Target: a bacterial polymerase/histidinol phosphatase N-terminal domain-containing protein, possibly shown as just one domain.

Target sequence: MIIDMHVHSDVSDDGMASVETYMKWLAKLRRHYRIDGVVFTEHRLFNHGADYEALAREYDILIFKGTEADTDCGHVLCYGMNDKIVREFDLKNVHLSGRELIQAMEETGGIGIPAHPGRRHIGLVEHLEKGYDIGKYLRAAEQLNGGSSRQENARAQQLVEERKLCGIGGSDAHFVSAVGKFMTEFKRPIRTMHDLVEQLYSGEYRPITLEEARITA

Starting binder sequence: SMTDEEILAAVRARYNQMYDDGDVSAETRRRFLEVLAVLKEQASPALKRIISAVEDELRNLEGAGLFDQ

This is the structural model for those sequences.
């Protein structure tokens, strides 16, 4: 199972394309690359009212919803969003506690994963260097991010290795042409967000490039 | 005059239409770049940066090769 874990639609204030336009593009891209799903991790909100089931069936691709939260330790990708998290955390507060969010995500059946941790200001590495206490619930980090430089991804990889985390891959696409640049390969089948979160705790996955997903004859 | 919200909506409408139609020809991209230049003059600094990113994508699209199939 190969999933782009980090995508922004026009629901995000800096995203360009509708989810449907992404699906039309992915239908073309999937002629050449193994891509089984995408997660729309919108900025500072959870799009609770959006229902992509019909669209996912039409294009035969998994479409999941998540959040990219702005926190006091950088951006955090949230998988398995639920009513308890939405009630407890004001996602519009760009200074909410990333430590508390990651803990609460695990305690409510989801997972919080630092996005692009090697980037200045919005990545976890700089905050850890300044003494931020991330606590004991850090399980994974975005090791390959499509919006990051090679050096920023190298810093993310170093974090993953030093803290013995699991690494995910995501494109951070804001344009359709960027989707799939980096993705995550899971060893087991995924059908639901519950399955995705279960696999994220299992550690049985790796970040991959688009080229690694190429369909060979 | 247009607000940032109106400008962003116009940019998105043209962007999605281009991909939805599968028409990313040099002529379509050129016309879109002309529209973006006009909208960009009215945009706030933050929205100018977003429009510049769209302009960069349109200029680099030929390198992808996926649209020529």
């Amino acid at each position: 199972m190969i999933i782009d874990m980090h995508v922004h639609s026009d629901v995000s204030d800096d995203g360009m394309a509708s989810v449907e336009t992404y699906m039309k593009w992915l239908a073309k891209l999937r002629r050449h690359y193994r891509i089984d799903g995408v997660v729309f991790t919108e900025h500072r909100l959870f799009n609770h009212g959006a229902d992509y089931e019909a669209l996912a069936r039409e294009y035969d691709i998994l479409i999941f919803k998540g959040t990219e939260a702005d926190t006091d330790c950088g951006h955090v990708l949230c998988y398995g969003m639920n009513d308890k998290i939405v009630r407890e955390f004001d996602l519009k507060n760009v200074h909410l506690s990333g430590r508390e969010l990651i803990q609460a995500m695990e305690e409510t059946g989801g997972i919080g994963i630092p996005a692009h941790p090697g980037r200045r200001h919005i990545g976890l590495v700089e905050h850890l260097e300044k003494g931020y206490d991330i606590g004991k619930y850090l399980r994974a980090a975005e090791q390959l991010n499509g919006g990051s430089s090679r050096q920023e991804n190298a810093r993310a990889q170093q974090l993953v290795e030093e803290r013995k985390l699991c690494g995910i891959g995501g494109s951070d696409a804001h344009f359709v042409s960027a989707v799939g640049k980096f993705m995550t390969e899971f060893k087991r089948p995924i059908r639901t967000m519950h399955d995705l979160v279960e696999q994220l705790y299992s550690g049985e996955y790796r970040p991959i490039t688009l080229e690694e997903a190429r369909i060979t004859a | 005059s247009m607000t940032d919200e109106e400008i962003l909506a116009a940019v998105r409408a043209r962007y999605n239409q281009m991909y939805d139609d599968g028409d990313v020809s040099a002529e379509t991209r050129r016309r879109f770049l002309e529209v973006l230049a006009v909208l960009k003059e009215q945009a706030s600094p933050a929205l100018k940066r977003i429009i510049s990113a769209v302009e960069d994508e349109l200029r680099n699209l030929e390198g992808a090769g996926l649209f020529d199939q």

All structures and binding effects described here are computed predictions, not experimental measurements.

## Trial 1: positions 12 and 50

What does R12N/I50W do to the starting binder, our first working design?

Result: Computed binding goes down. Binder R12, in helix 1, hydrogen-bonds to the backbone of target loop residues D10, S12 and G15 and rests against D10 and M16. The shorter asparagine only grazes this loop. In helix 3, W50 keeps the isoleucine's contact with target D14 and adds M16. Elsewhere, binder V11 and L61 gain contacts, but binder D20 loses its hydrogen bond to target T21. Losing the arginine's bonds is a plausible cause, though neither change is tested alone.

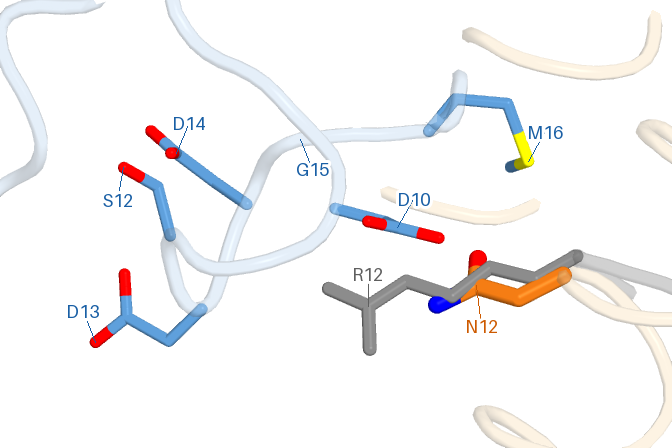
R12N beside target D10, S12, G15 and M16, with the old side chain gray, the new one orange and target residues blue. Throughout, dashed lines are the polar contacts of just the one model drawn; the text goes by what most predictions agree on, which may be fewer bonds.

## Trial 2: position 57

What happens with E57A, in binder helix 3?

Result: The change is predicted to be tolerated, with no clear gain, so E57 stays. The glutamate lies against target F175 and hydrogen-bonds to S177. Alanine keeps only the F175 contact, suggesting that the hydrogen bond is dispensable.

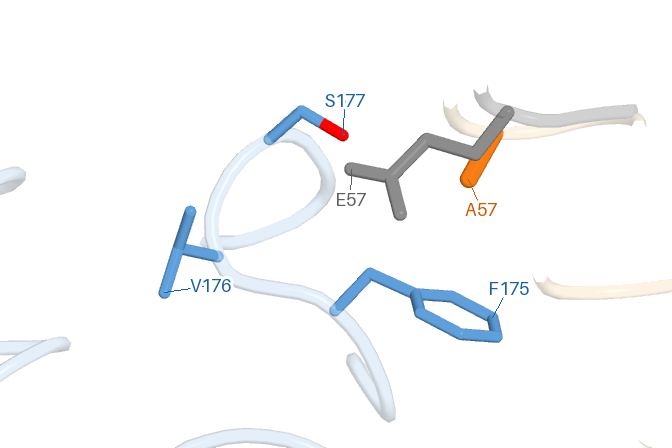
E57A with target F175, V176 and S177.

## Trial 3: position 15

How does Y15W, in binder helix 1, fare?

Result: Computed binding goes down sharply. Both rings fit against target M16, A17 and F175, but tryptophan lacks the tyrosine's hydroxyl and loses the hydrogen bond to the backbone of target V176. Binder N16 also loses contact with target A17, and binder D20 its bond to target T21, so the larger ring may unsettle the helix's fit.

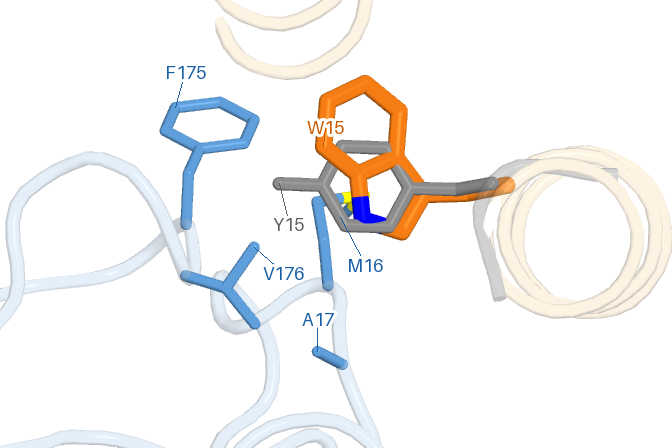
Y15W among target M16, A17, F175 and V176.

## Trial 4: positions 19 and 57

What is the effect of Y19W/E57Y?

Result: The pair is predicted to weaken binding. Binder Y19, in helix 1, touches target W25 and V176, and tryptophan extends this to T21 and S177. Y57 preserves the glutamate's contacts with target F175 and S177. Binder Y15 gains contact with target V176, yet binder N16 loses target A17 and binder D20 loses its bond to target T21. Added bulk may disturb these neighbours, but the two changes cannot be judged separately.

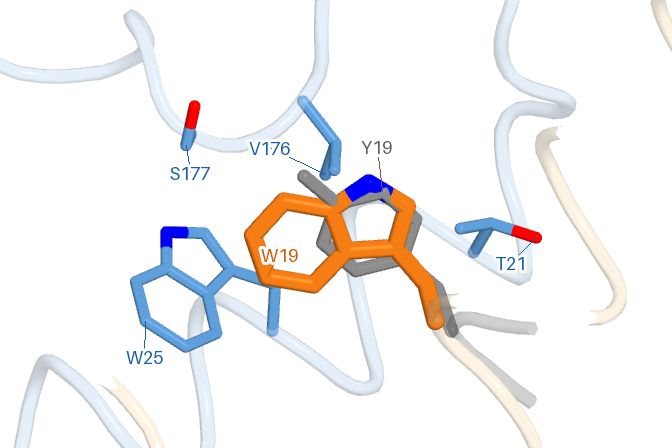
Y19W with target T21, W25, V176 and S177.

## Trial 5: positions 16 and 53

How does the binder respond to N16I/A53Y?

Result: It is much less likely to bind, by the model. Binder N16, in helix 1, hydrogen-bonds to target T21 and to the backbone of target M16 and S18. Isoleucine's side chain cannot form such bonds and keeps only the contact with target A17. In helix 3, Y53 touches target F175, as alanine did. The lost bonds offer a likely explanation, although the bulky tyrosine could contribute.

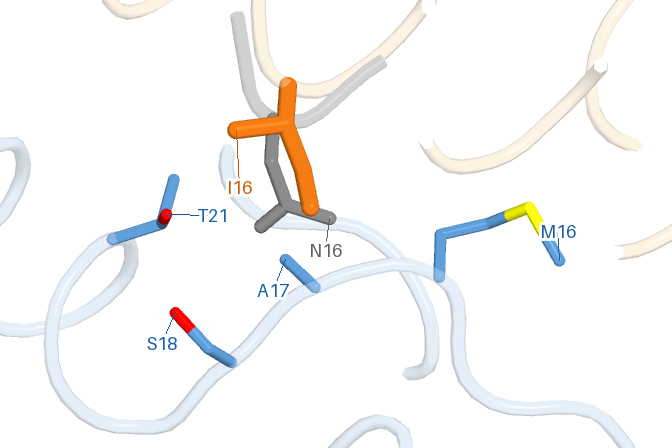
N16I with target M16, A17, S18 and T21.

## Trial 6: positions 8 and 19

What comes of L8F/Y19E, both in binder helix 1?

Result: Computed binding falls steeply. Beforehand, binder L8 just brushes target D13 and M16, while binder Y19 lies against target W25 and V176. Afterwards, the model cannot place the binder reliably, so there are no trustworthy contacts to show which change is responsible.

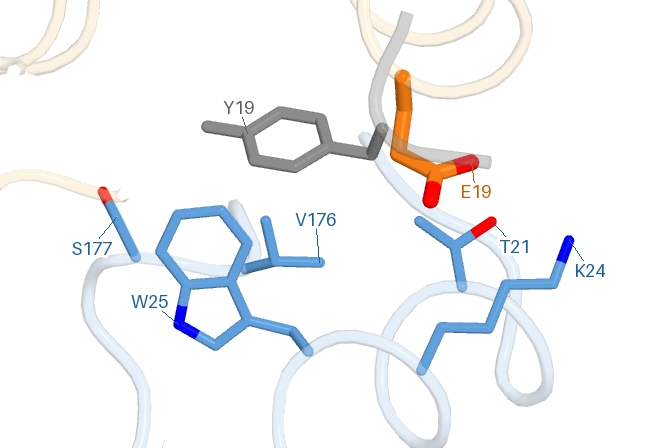
Y19E with target T21, K24, W25, V176 and S177.

## Trial 7: position 12

What does R12Y do?

Result: It is predicted to be severely damaging, and no dependable arrangement of the complex emerges. Arginine's long side chain ends in several hydrogen-bond donors, well suited to the backbone of target D10, S12 and G15. Tyrosine probably cannot reproduce that pattern, just as asparagine did not in trial 1.

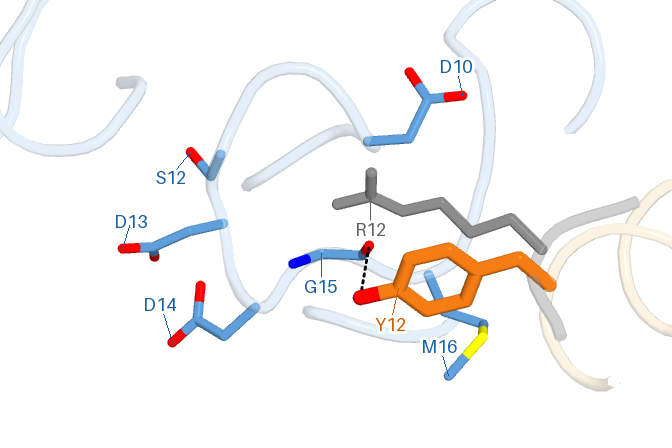
R12Y beside the target loop containing D10, S12, D13, D14, G15 and M16.

## Trial 8: position 57

What follows from reversing a charge with E57R?

Result: Computed binding stays about level, and E57 is retained. Like glutamate, arginine touches target F175 and hydrogen-bonds to S177, while binder Y15 gains contact with target V176. A negative charge does not appear necessary here.

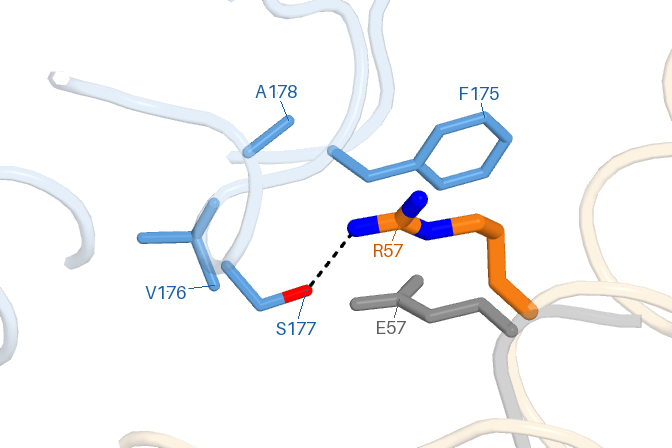
E57R with target F175, V176, S177 and A178.

## Trial 9: position 62

What about E62K, in a binder loop?

Result: It is predicted to strengthen binding and joins the working design. Neither glutamate nor lysine makes lasting contact with the target, so the contacts do not explain the gain. An effect on overall charge or loop shape is possible.

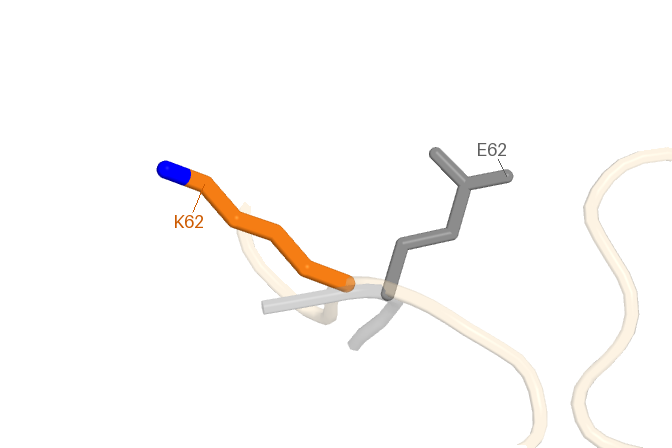
E62K, with no target residue near enough to be drawn.

## Trial 10: position 15

How does Y15W fare with K62 in the binder?

Result: Again, the change is predicted to weaken binding greatly. Tryptophan still touches target M16, A17 and F175 without bonding to the V176 backbone. The losses at binder N16 and D20 recur, and N16 now also gives up its bond to the backbone of target M16. Tyrosine's size and hydroxyl both seem to suit this spot.

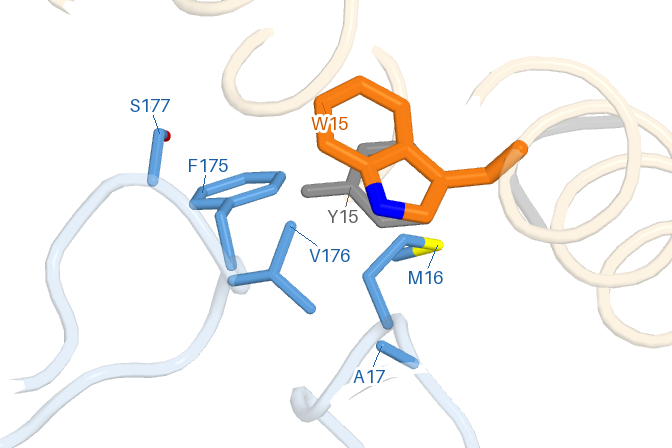
Y15W with target M16, A17, F175, V176 and S177.

## Trial 11: position 19

What does Y19E do on its own?

Result: It is predicted to be tolerated but brings no clear benefit and is not kept. Glutamate holds on to target V176 and loses W25, so the binder apparently needs no aromatic ring here. This points to L8F, or the combination, as the trouble in trial 6, although that binder also lacked K62.

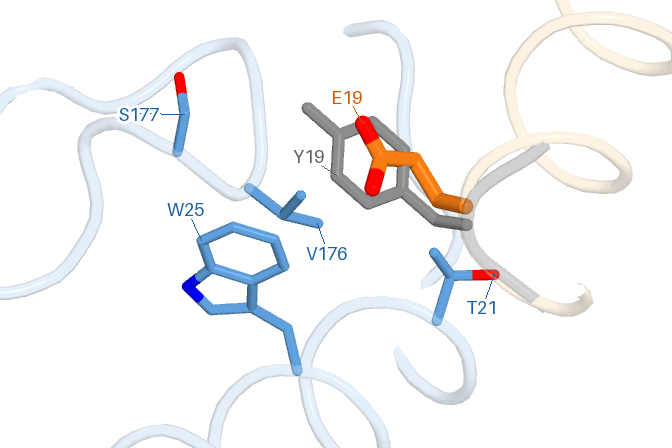
Y19E with target T21, W25, V176 and S177.

## Trial 12: position 57

What happens with E57K?

Result: Computed binding goes down by a large margin. Lysine keeps the contact with target F175 but loses the bond to S177, and binder Y15 gains contact with target V176. This does not account for the drop, since alanine lost the same bond and arginine carried the same charge without predicted harm. Both were tried before E62K, so the surrounding sequence may matter.

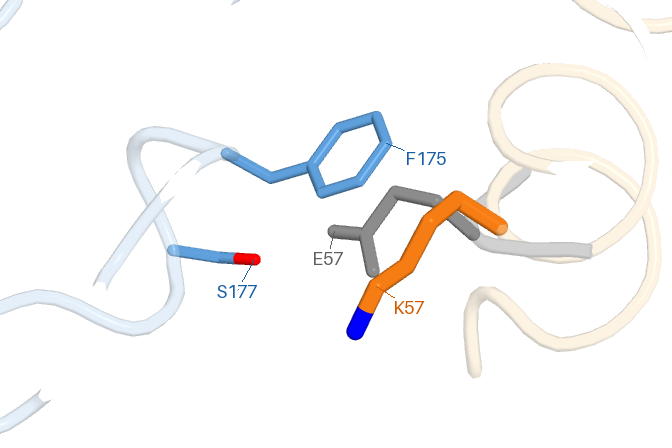
E57K with target F175 and S177.

## Trial 13: position 19

How does Y19V affect the design?

Result: The binder is more likely to bind, by the model, and V19 is carried forward. Valine gives up the tyrosine's contact with target W25, keeps V176 and adds T21. Binder N16 now also presses against target T21, and binder D20 against target K24. A compact, nonpolar side chain may let helix 1 settle more snugly against the target helix.

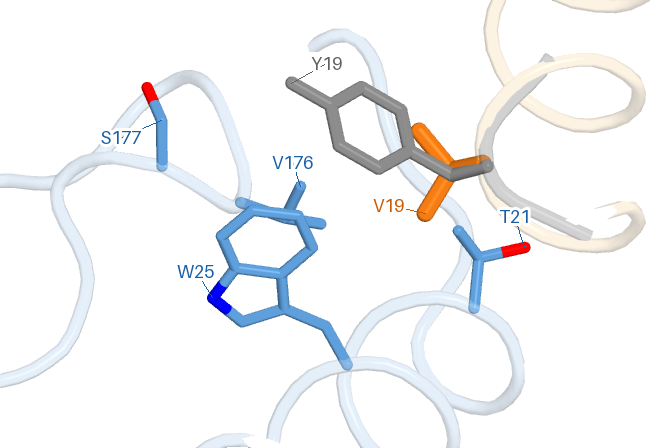
Y19V with target T21, W25, V176 and S177.

## Trial 14: position 69

What is the effect of Q69E, at the binder's C-terminus?

Result: Computed binding is essentially unchanged, so Q69 stays. Glutamine has no consistent target partner, whereas glutamate touches and hydrogen-bonds to target H32. A bond at an exposed, probably mobile chain end may be worth little.

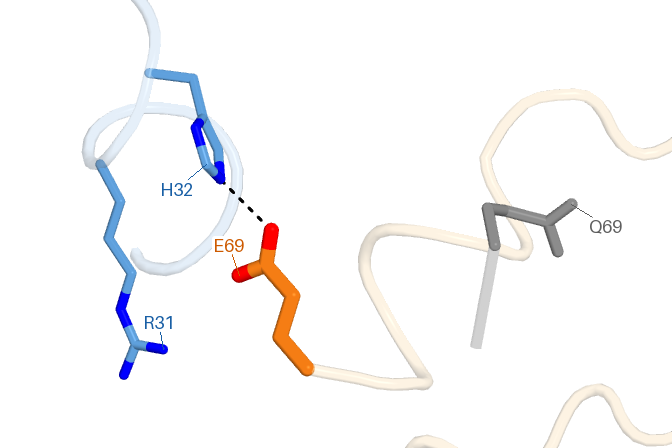
Q69E near target R31 and H32, with the old binder overlaid on the new pose.

## Trial 15: position 57

What does shortening the side chain with E57D do?

Result: The change is predicted to be neutral and is not adopted. Aspartate still reaches target F175 and hydrogen-bonds to S177, so the glutamate's extra length seems unnecessary. Binder V19 picks up contact with target W25, with no evident benefit.

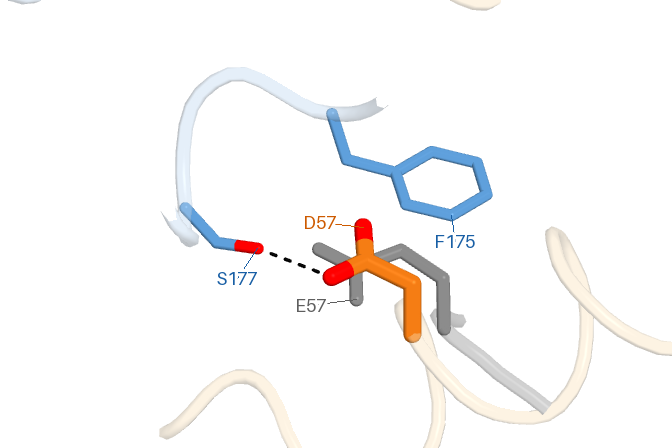
E57D with target F175 and S177.

## Trial 16: positions 38 and 63

How does V38P/G63H fare?

Result: The pair is predicted to be advantageous, and both changes enter the working design. Binder position 38, in helix 2, has no regular target contact as valine or proline. In the loop, glycine had none either, but H63 lays its ring against target W25 and L29. Binder V19 also gains target W25, while binder K62 comes near target K181, a potentially repulsive pairing. Covering the nonpolar W25 and L29 surface is a reasonable explanation, but the proline's contribution cannot be separated out.

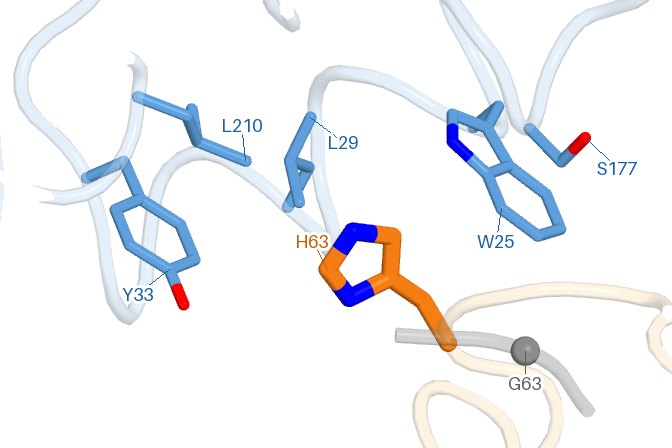
G63H with target W25, L29, Y33, S177 and L210.

## Trial 17: position 57

What comes of E57S?

Result: Computed binding holds roughly steady, and E57 remains. Serine touches target F175 without bonding to S177, and binder Y15 gains contact with target V176. As with alanine, the bond appears optional.

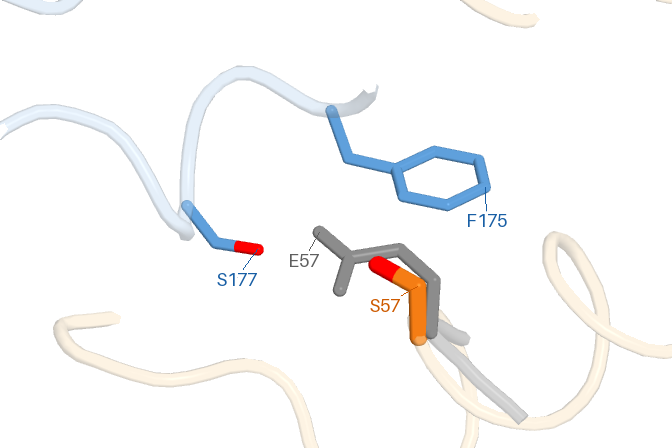
E57S with target F175 and S177.

## Trial 18: positions 19 and 62

What does V19A/K62E do?

Result: Computed binding goes down, and neither change is kept. Binder V19 sits against target T21, W25 and V176, whereas alanine only skims T21, K28 and V176. Restoring E62 removes the like-charge pairing with target K181, but binder H63 loses target W25 and L29, and binder L66 loses target K28. Alanine may be too small, and the loop may sit better with lysine; either change or both could be responsible.

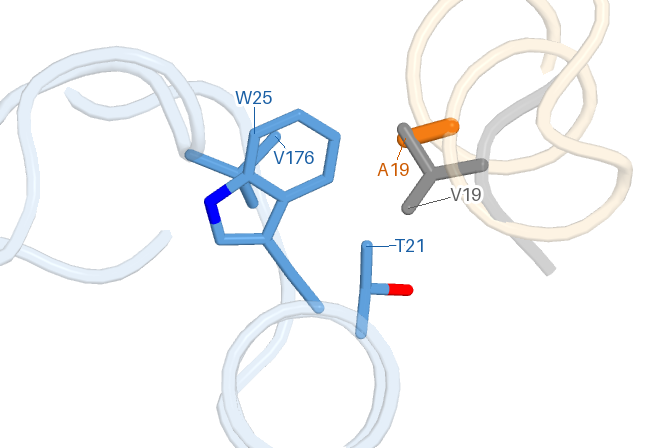
V19A with target T21, W25 and V176.

## The final design

The best design overall comes from trial 16 and carries Y19V/V38P/E62K/G63H. It is much more likely to bind than the starting binder, by the model, and its interface is predicted with confidence.

Final binder sequence: SMTDEEILAAVRARYNQMVDDGDVSAETRRRFLEVLAPLKEQASPALKRIISAVEDELRNLKHAGLFDQ

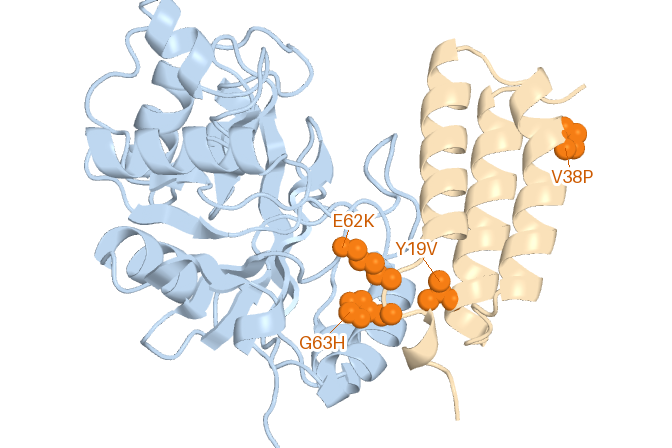
The whole final complex, with the target pale blue, the binder pale orange and side chains that differ from the start as orange spheres.

## What this target wants

The predictions favor a helix 1 that hydrogen-bonds to the target's backbone. Binder R12 serves target D10, S12 and G15, and binder Y15 bonds to target V176 while resting on M16, A17 and F175. Binder N16 bonds to target M16, S18 and T21, though it was never changed alone. Binder D20, never varied, adds a bond to target T21 and a salt bridge to K24.

They also favor nonpolar contact around target W25, with a compact valine at binder position 19 and binder H63, L66 and F67 covering the target's W25, K28 and L29 patch. Lysine is preferred at binder position 62 for reasons the contacts leave open, and P38 is supported only together with H63. In helix 3, binder I50, A53, V54 and E57 lie along target D14, M16 and F175, with position 57 accepting alanine, serine, aspartate or arginine.

The predictions argue against replacing the binder's R12, putting tryptophan at position 15 or putting lysine at position 57. L8F, N16I and the other changes from unfavorable pairs call for caution, since their individual effects are mostly unresolved. Extra contacts alone do not reliably improve computed binding, especially when the hydrogen bonds of helix 1 are lost along the way.